# Side-chain recognition between a nanobody and YafQ

YafQ is a bacterial mRNA interferase, the RNA-cleaving toxin of a toxin-antitoxin pair.

Target sequence: MKHIRRSTQFKKDYKGAKKSGKNLAELQKVIYQLAAGKQLEPSYNDHPLLGNYRGCRECHIEPDWLLIYKTKETELALVRTGSHSELF

Starting nanobody: QVQLVESGGGLVQAGGSLRLSCAASGFTSSTSLDGWYRQAPGKQRELVAAIIRNGWTDYGDSVKGRFTISRGNAKNTVYLQMNSLSVEDTAVYYCARSGDFPPRLGDPKEWEYWGQGTQVTVSS

In silico complex, binder last:
Amino acid sequence: MKHIRRSTQFKKDYKGAKKSGKNLAELQKVIYQLAAGKQLEPSYNDHPLLGNYRGCRECHIEPDWLLIYKTKETELALVRTGSHSELF
Amino acid sequence: QVQLVESGGGLVQAGGSLRLSCAASGFTSSTSLDGWYRQAPGKQRELVAAIIRNGWTDYGDSVKGRFTISRGNAKNTVYLQMNSLSVEDTAVYYCARSGDFPPRLGDPKEWEYWGQGTQVTVSS
């Protein structure tokens, strides 16, 4: 299982999701699947990003709730989480 | 004051079953991850099972198919059903609960709350 690293901004995003009543269990499940190197189910629509997030990937915890992350061989970096309007 | 208390440990013959309970009290925010760890003499503490609030579970390789983690109706109790026990299952069993951020499941230092442990001894 990869080491999970969280940016300062991700920690803020996570607290915001908790305050707004988001289902954090679904986000945590996705994080653990990614850290284990498991392929996500197609419904998460996992794909690479361009522009300001070049080198990152995104997946959809819900249709308008994203997780932006990077993977390396031994590390999973959690970059951002939130809605499209919050992150772009 | 948050607290985790294990119960249900004891002596059991090989091939037998045992059910551990972990009672949680004092938690006001929803944490989404509970787990069981064990530590045998001379070994490091290892993950036995984990459960997320939505029901997703994960197990250590040596206990898959024999152990089942579950939550009680009130979500204040976590159980570990242990079947087909062998002498290699002899250990102190600890329940654990995550803090605000998801811990790495193999790393005990990342889990915020721990019980005091309950001894399970399997005799041949």

The site considered here comprised the target's helical residues Tyr14 and Lys18, much of the helical stretch from Leu24 to Ala36, the strand residues Ile4 and Arg6, and the terminal Met1.

Every structure and every change in binding described here was computed, and none was measured. Each trial mutated the best design so far, called the reference, and was compared with it. Residues are numbered sequentially along each chain, without an antibody numbering scheme.

Trial 1. L33R+I52F was predicted to bind more weakly than the starting design, which remained the reference. The mutations put a charge in place of an aliphatic side chain in CDR1 and an aromatic ring into CDR2. Neither design could be placed reliably on the target, so no contact accounted for the difference.

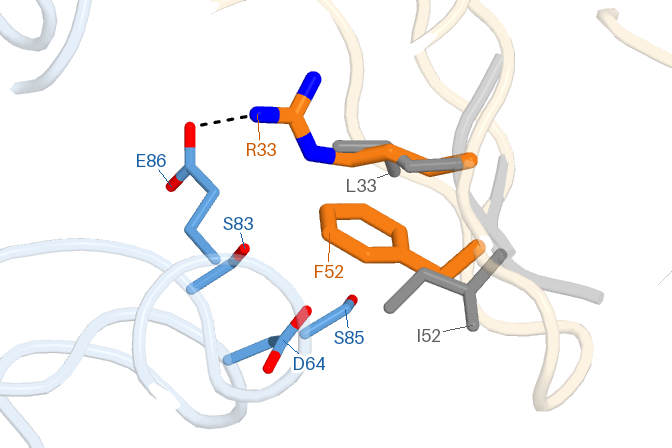
L33R+I52F near target Asp64, Ser83, Ser85 and Glu86, with the old binder laid onto the new pose, old side chains in gray, new ones in orange and target residues in blue. Only one of the repeated predictions is pictured each time, with dashes for its possible hydrogen bonds; the text follows the consensus of the predictions, so the two can differ.

Trial 2. P103D left predicted binding about the same and was not kept. The new CDR3 aspartate formed a salt bridge with target Arg6. Because the reference had no dependable pose, it was unclear what might have been given up in exchange for this charge pair.

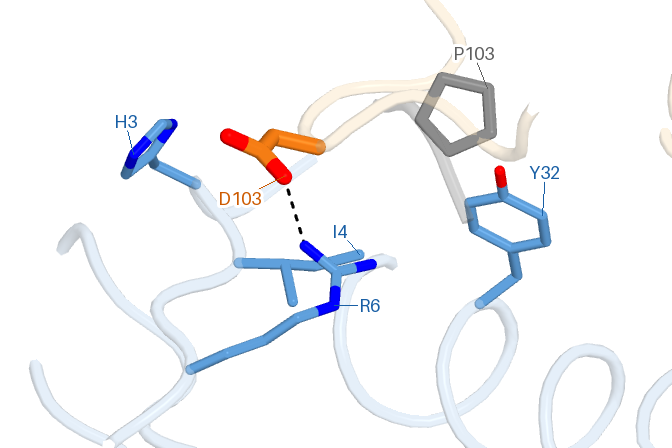
P103D with target His3, Ile4, Arg6 and Tyr32.

Trial 3. With S29T, the nanobody was predicted to bind about as tightly as before, and the reference stood. The CDR1 threonine made no lasting contact with YafQ, consistent with an added methyl group having little to act on.

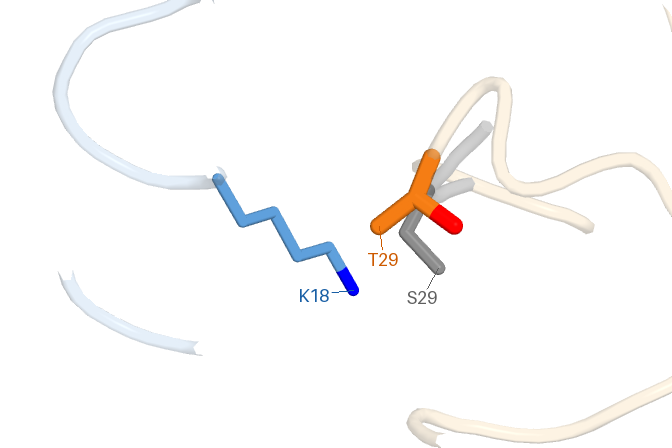
S29T with target Lys18.

Trial 4. I52S+P102R was predicted to bind more weakly and was dropped. It removed hydrophobic bulk from CDR2 and exchanged a rigid CDR3 proline for a flexible cation, but the binding geometry was too uncertain to implicate either change.

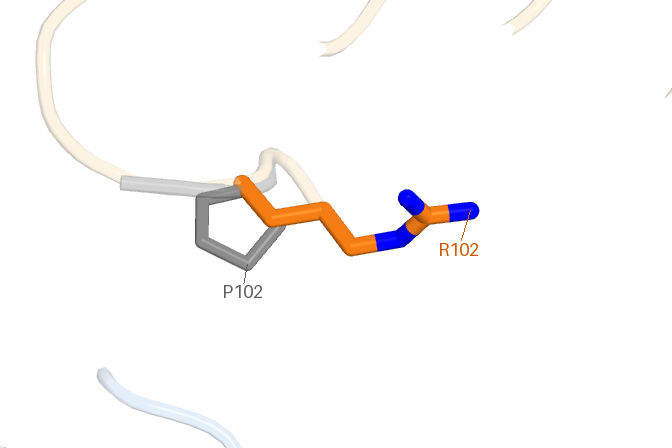
P102R, with the old binder laid onto the new pose and no target residue close enough to draw.

Trial 5. R53W weakened predicted binding and was discarded. As a single mutation, it suggested that this CDR2 position suited arginine better than a bulky indole, although no reliable contacts showed why.

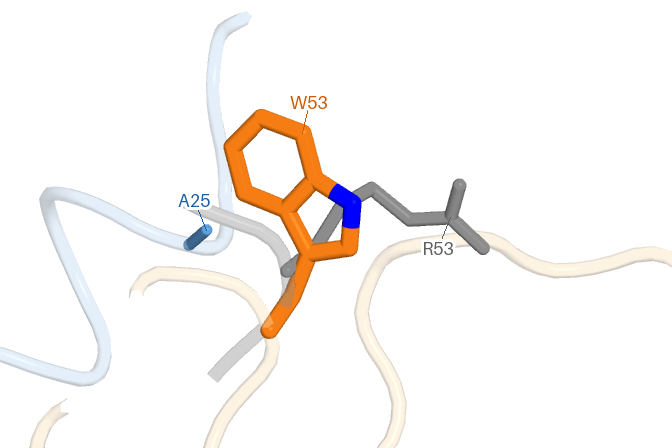
R53W with target Ala25.

Trial 6. The I52Y+F101Q variant was predicted to bind more weakly, leaving the reference unchanged. CDR2 gained an aromatic ring while CDR3 lost one to a polar amide. The pose remained unresolved, and the two effects could not be separated.

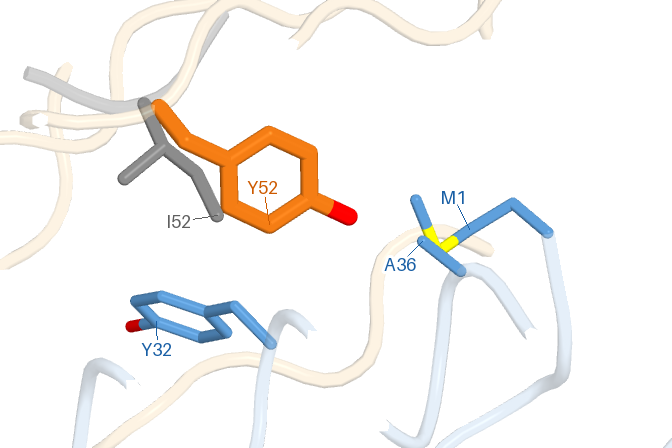
I52Y near target Met1, Tyr32 and Ala36, with the old binder superposed on the new pose.

Trial 7. D100E+E110Q made little difference to predicted binding and was not retained. One acidic CDR3 side chain was lengthened and another neutralized, without the nanobody settling into a clear orientation.

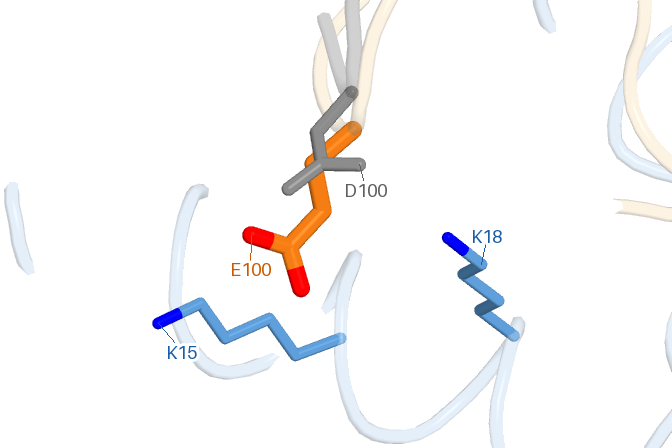
D100E with target Lys15 and Lys18.

Trial 8. Weaker binding was predicted for D100Q+P103V, which was set aside. CDR3 lost both a negative charge and the backbone restraint of a proline. Either might have mattered, but there were no dependable contacts to consult.

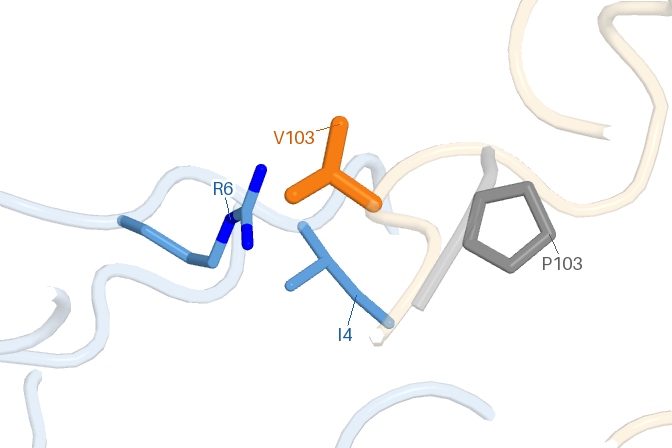
P103V near target Ile4 and Arg6, with the old binder overlaid on the new pose.

Trial 9. I52A+F101L was predicted to bind more weakly and was rejected. Both side chains stayed hydrophobic but became smaller, and the pose was again uncertain. Every replacement of binder Ile52 so far, larger or smaller, had accompanied a decline. This hinted at a preference for isoleucine, though a second mutation was always present.

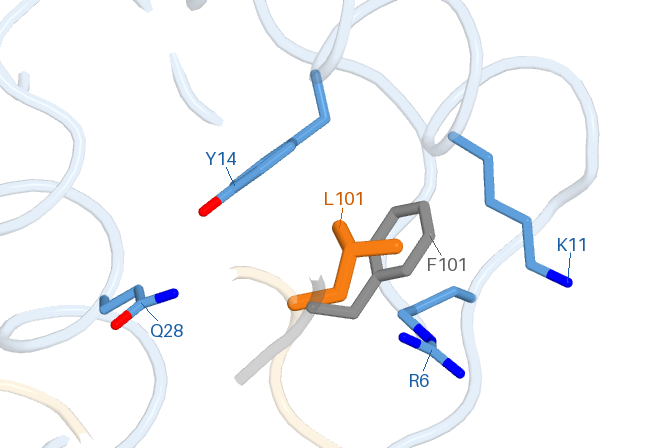
F101L with target Arg6, Lys11, Tyr14 and Gln28.

Trial 10. Predicted binding was essentially unchanged by W56F, so tryptophan stayed. A smaller aromatic ring appeared tolerable at this CDR2 position, at least in a design whose placement was still ill defined.

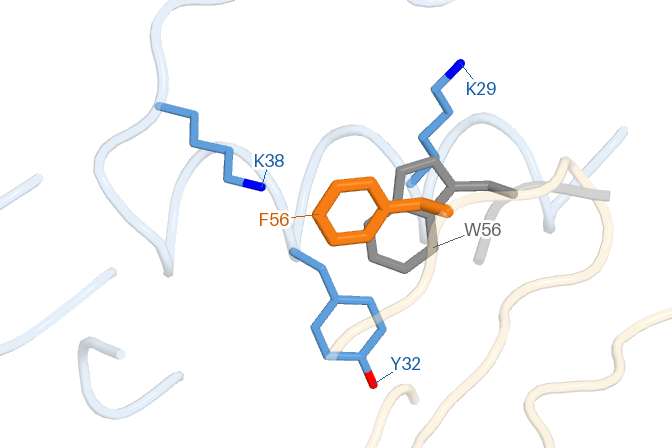
W56F with target Lys29, Tyr32 and Lys38.

Trial 11. S30D+F101L was predicted to bind about as well as the reference and was not adopted. No trustworthy pose emerged. Since F101L also appeared in trial 9, the comparison pointed toward I52A as the liability there, unless S30D was compensating here.

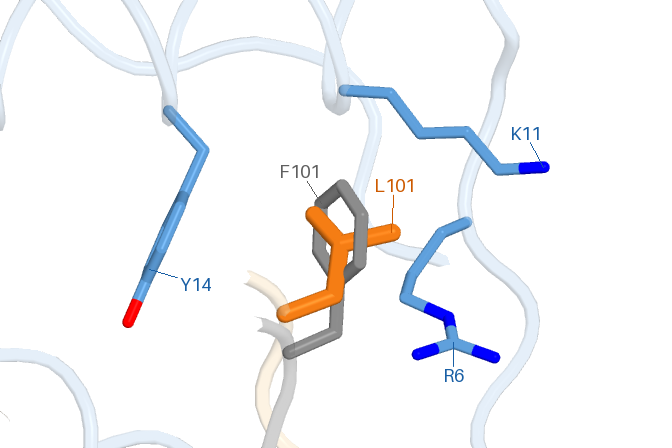
F101L with target Arg6, Lys11 and Tyr14.

Trial 12. With N54Y+P102Q, the nanobody was predicted to bind more weakly, and the starting design remained the reference. A large ring in CDR2 or a loosened CDR3 backbone could have been responsible, but the uncertain structures did not say which.

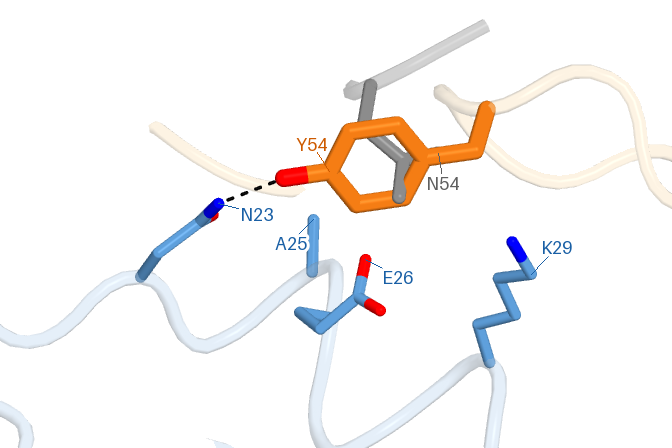
N54Y with target Asn23, Ala25, Glu26 and Lys29.

Trial 13. D58N was predicted to bind more tightly and became the reference. The nanobody now had a defined pose, with its Ile52 against target Ala25 and Gln28 and its Trp56 against target Lys29. Asn58 itself, in CDR2, made no persistent contact with YafQ. The mutation removed a negative charge while nearly preserving shape, so an indirect electrostatic or conformational effect was plausible.

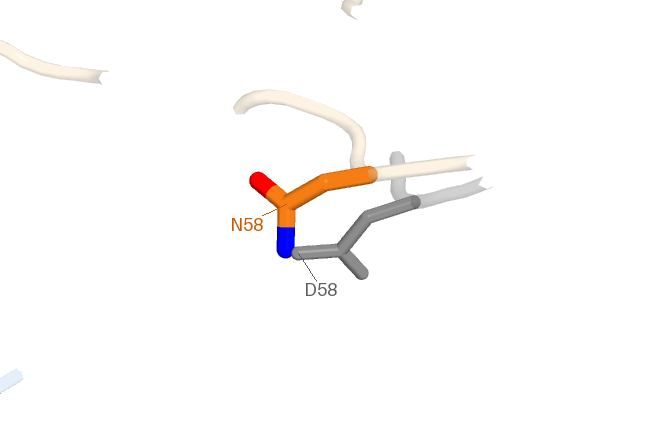
D58N, with no target residue near enough to be drawn.

Trial 14. T28I+P103D was predicted to bind much more tightly, and both mutations were carried forward. Binder Pro103 had made a backbone hydrogen bond to target Tyr32, whereas Asp103 lay against target Ile4 and formed a salt bridge with Arg6 on the same strand. Binder position 28, in CDR1, had no stable contact before or after.

The pose also shifted. Binder Thr31 met target Gln28, binder Trp56 moved from target Lys29 to Met1, and binder Phe101 gained a backbone hydrogen bond to target Arg6, while binder Ile52 left target Ala25 and Gln28. The charge pair may have anchored this arrangement. However, P103D alone had been neutral in trial 2, so the gain probably also depended on Asn58, Ile28 or both in the binder.

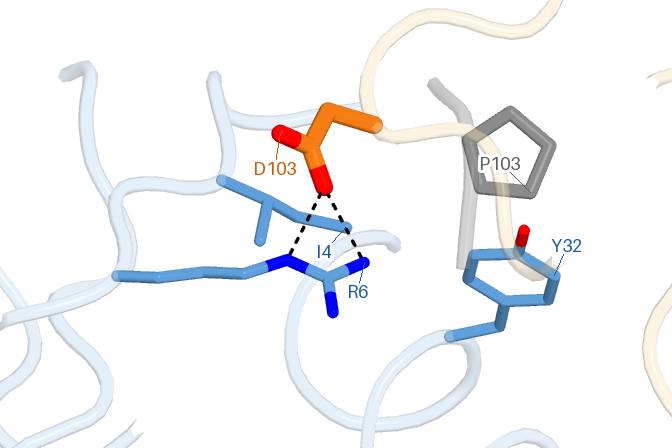
P103D with target Ile4, Arg6 and Tyr32.

Trial 15. Tighter binding was predicted for N54L+L105Y, which became the new reference. Binder Asn54 had rested on target Ala25, hydrogen bonding to its backbone and to neighboring Glu26. Leu54 gave up those bonds and packed against target Ala25, Glu26 and Lys29. Glutamate and lysine have nonpolar stems, so such a patch can suit leucine, and exposed hydrogen bonds often gain little over bonds to water. In CDR3, Tyr105 kept the leucine's contacts with target Met1 and Tyr32, perhaps covering them better with its ring. Binder Phe101 ceased to pack against target Arg6. Neither mutation was tested alone, so the gain belonged to the pair.

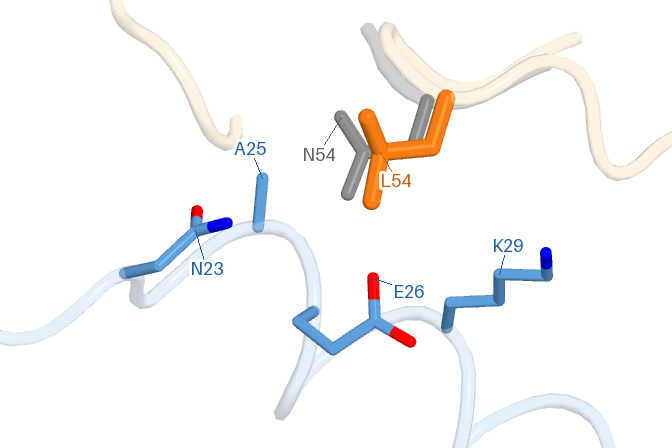
N54L with target Asn23, Ala25, Glu26 and Lys29.

Trial 16. W56V+F101L was predicted to bind much more weakly and was discarded. Binder Phe101 had nestled among target Tyr14, Leu27, Gln28, Ile31 and Tyr32, with a backbone hydrogen bond to Arg6, but leucine reached only Tyr14. Binder Trp56 had covered target Tyr32 and Gln33, and valine kept only Tyr32.

Elsewhere, binder Leu54 parted from target Glu26, binder Asp103 left target Ile4, and binder Pro102 lost its backbone hydrogen bond to target Tyr32. New contacts, including a salt bridge from binder Asp100 to target Lys18, evidently did not compensate. The smaller side chains probably underfilled the interface. F101L had seemed harmless in trial 11, but that design may have had no settled fit to lose.

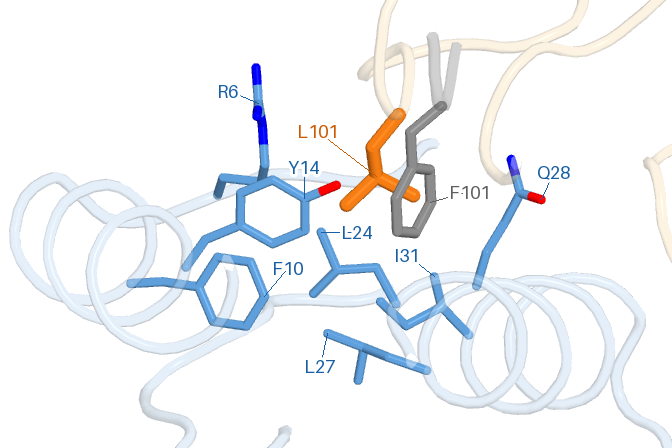
F101L with target Arg6, Phe10, Tyr14, Leu24, Leu27, Gln28 and Ile31.

Trial 17. With S30I+D103N, the nanobody was predicted to bind far more weakly, and the reference was kept. Binder Asn103 still touched target Ile4, but a hydrogen bond replaced the salt bridge to target Arg6. Binder Ser30 had only grazed target Ala25 and Gln28, whereas Ile30 packed against Ala25, and binder Phe101 regained its packing with target Arg6. Loss of the charge pair was the likelier cause, although an unfavorable effect of the bulkier CDR1 residue could not be excluded.

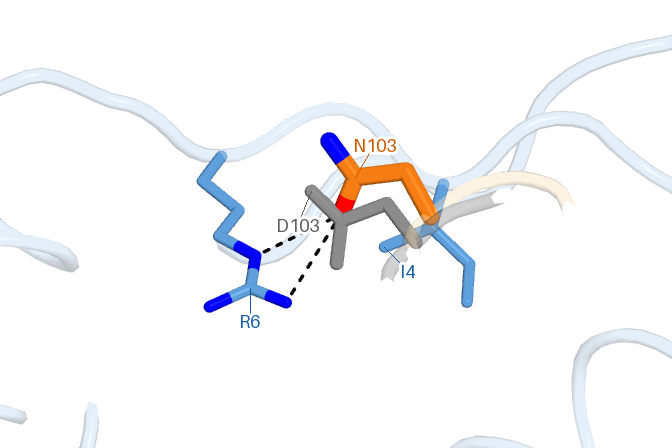
D103N with target Ile4 and Arg6.

Trial 18. S32T+I52S weakened predicted binding and was not kept. In the current reference, binder Ile52 lay across target Gln28, Lys29 and Tyr32, while serine merely brushed Gln28. Binder position 32 made no consistent contact as either serine or threonine, and binder Phe101 again picked up packing with target Arg6. The lost nonpolar cover over the helix offered the simplest explanation. Together with the earlier aromatic replacements, it suggested that shape mattered at position 52 as well as hydrophobicity.

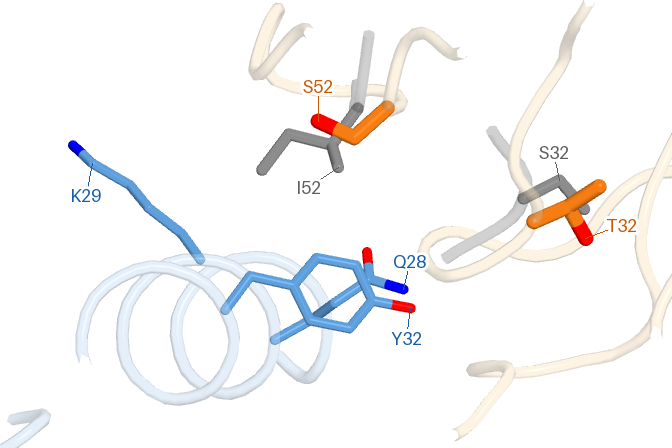
S32T+I52S with target Gln28, Lys29 and Tyr32.

Trial 19. F101E was predicted to bind much more weakly and was rejected. The glutamate formed a salt bridge with target Arg6 and both touched and hydrogen bonded to target Tyr14, but the ring's contacts with target Leu27, Gln28, Ile31 and Tyr32 disappeared. Binder Asp103 also left target Ile4, while binder Trp56 reached target Ala36. This single mutation isolated the importance of position 101. New polar bonds apparently could not repay the lost packing and the cost of stripping water from a carboxylate beside a largely nonpolar surface.

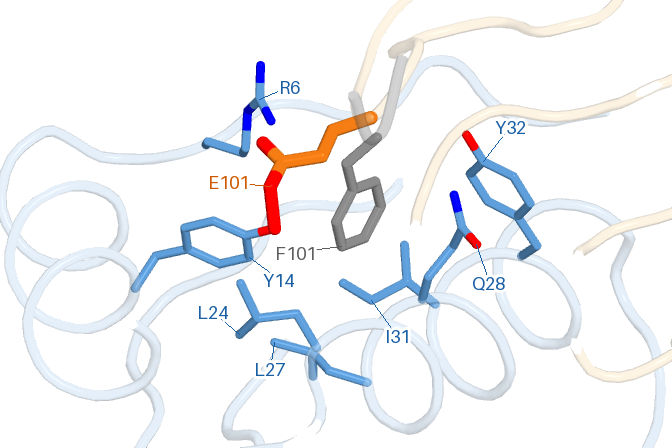
F101E with target Arg6, Tyr14, Leu24, Leu27, Gln28, Ile31 and Tyr32.

The best design was that of trial 15, carrying T28I+N54L+D58N+P103D+L105Y. It had a confidently modelled interface and was predicted to bind much more tightly than the starting nanobody.

Final sequence: QVQLVESGGGLVQAGGSLRLSCAASGFISSTSLDGWYRQAPGKQRELVAAIIRLGWTNYGDSVKGRFTISRGNAKNTVYLQMNSLSVEDTAVYYCARSGDFPDRYGDPKEWEYWGQGTQVTVSS

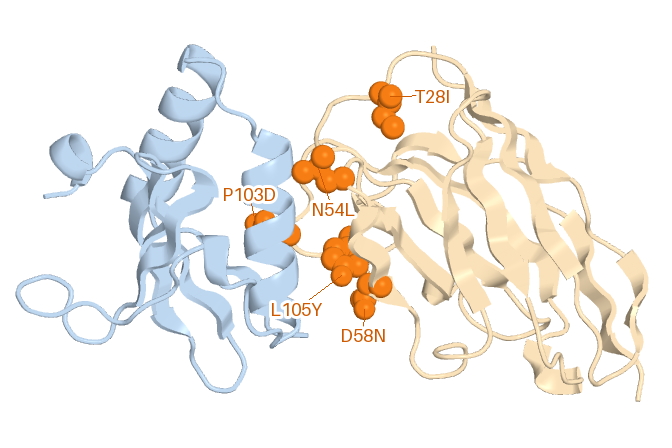
The whole final complex, with the target in pale blue, the binder in pale orange and the side chains that differ from the start as orange spheres.

The predictions favored a binder that covered the target helix with nonpolar side chains and offered a negative charge to the nearby strand. In CDR3, this meant phenylalanine at 101 among target Tyr14, Leu27, Gln28, Ile31 and Tyr32, and aspartate at 103 against target Ile4 and Arg6. In CDR2, it meant branched aliphatic residues at 52 and 54 along the helix, an aromatic ring at 56, and a neutral amide in place of the acid at 58. Target Tyr32 was a shared partner, contacted also by binder Leu33, Ile52, Trp56, Tyr105 and the backbone of Pro102, while binder Thr31 engaged target Leu24 and Gln28.

The predictions disfavored an acid at binder position 101 and tryptophan at 53. On the less certain evidence of paired mutations, they also argued against shrinking 56 and 101 together, replacing Ile52 or Pro102, and neutralizing Asp103. Salt bridges alone did not improve predicted binding, and the favored designs combined the charge pair at target Arg6 with close aromatic and aliphatic packing.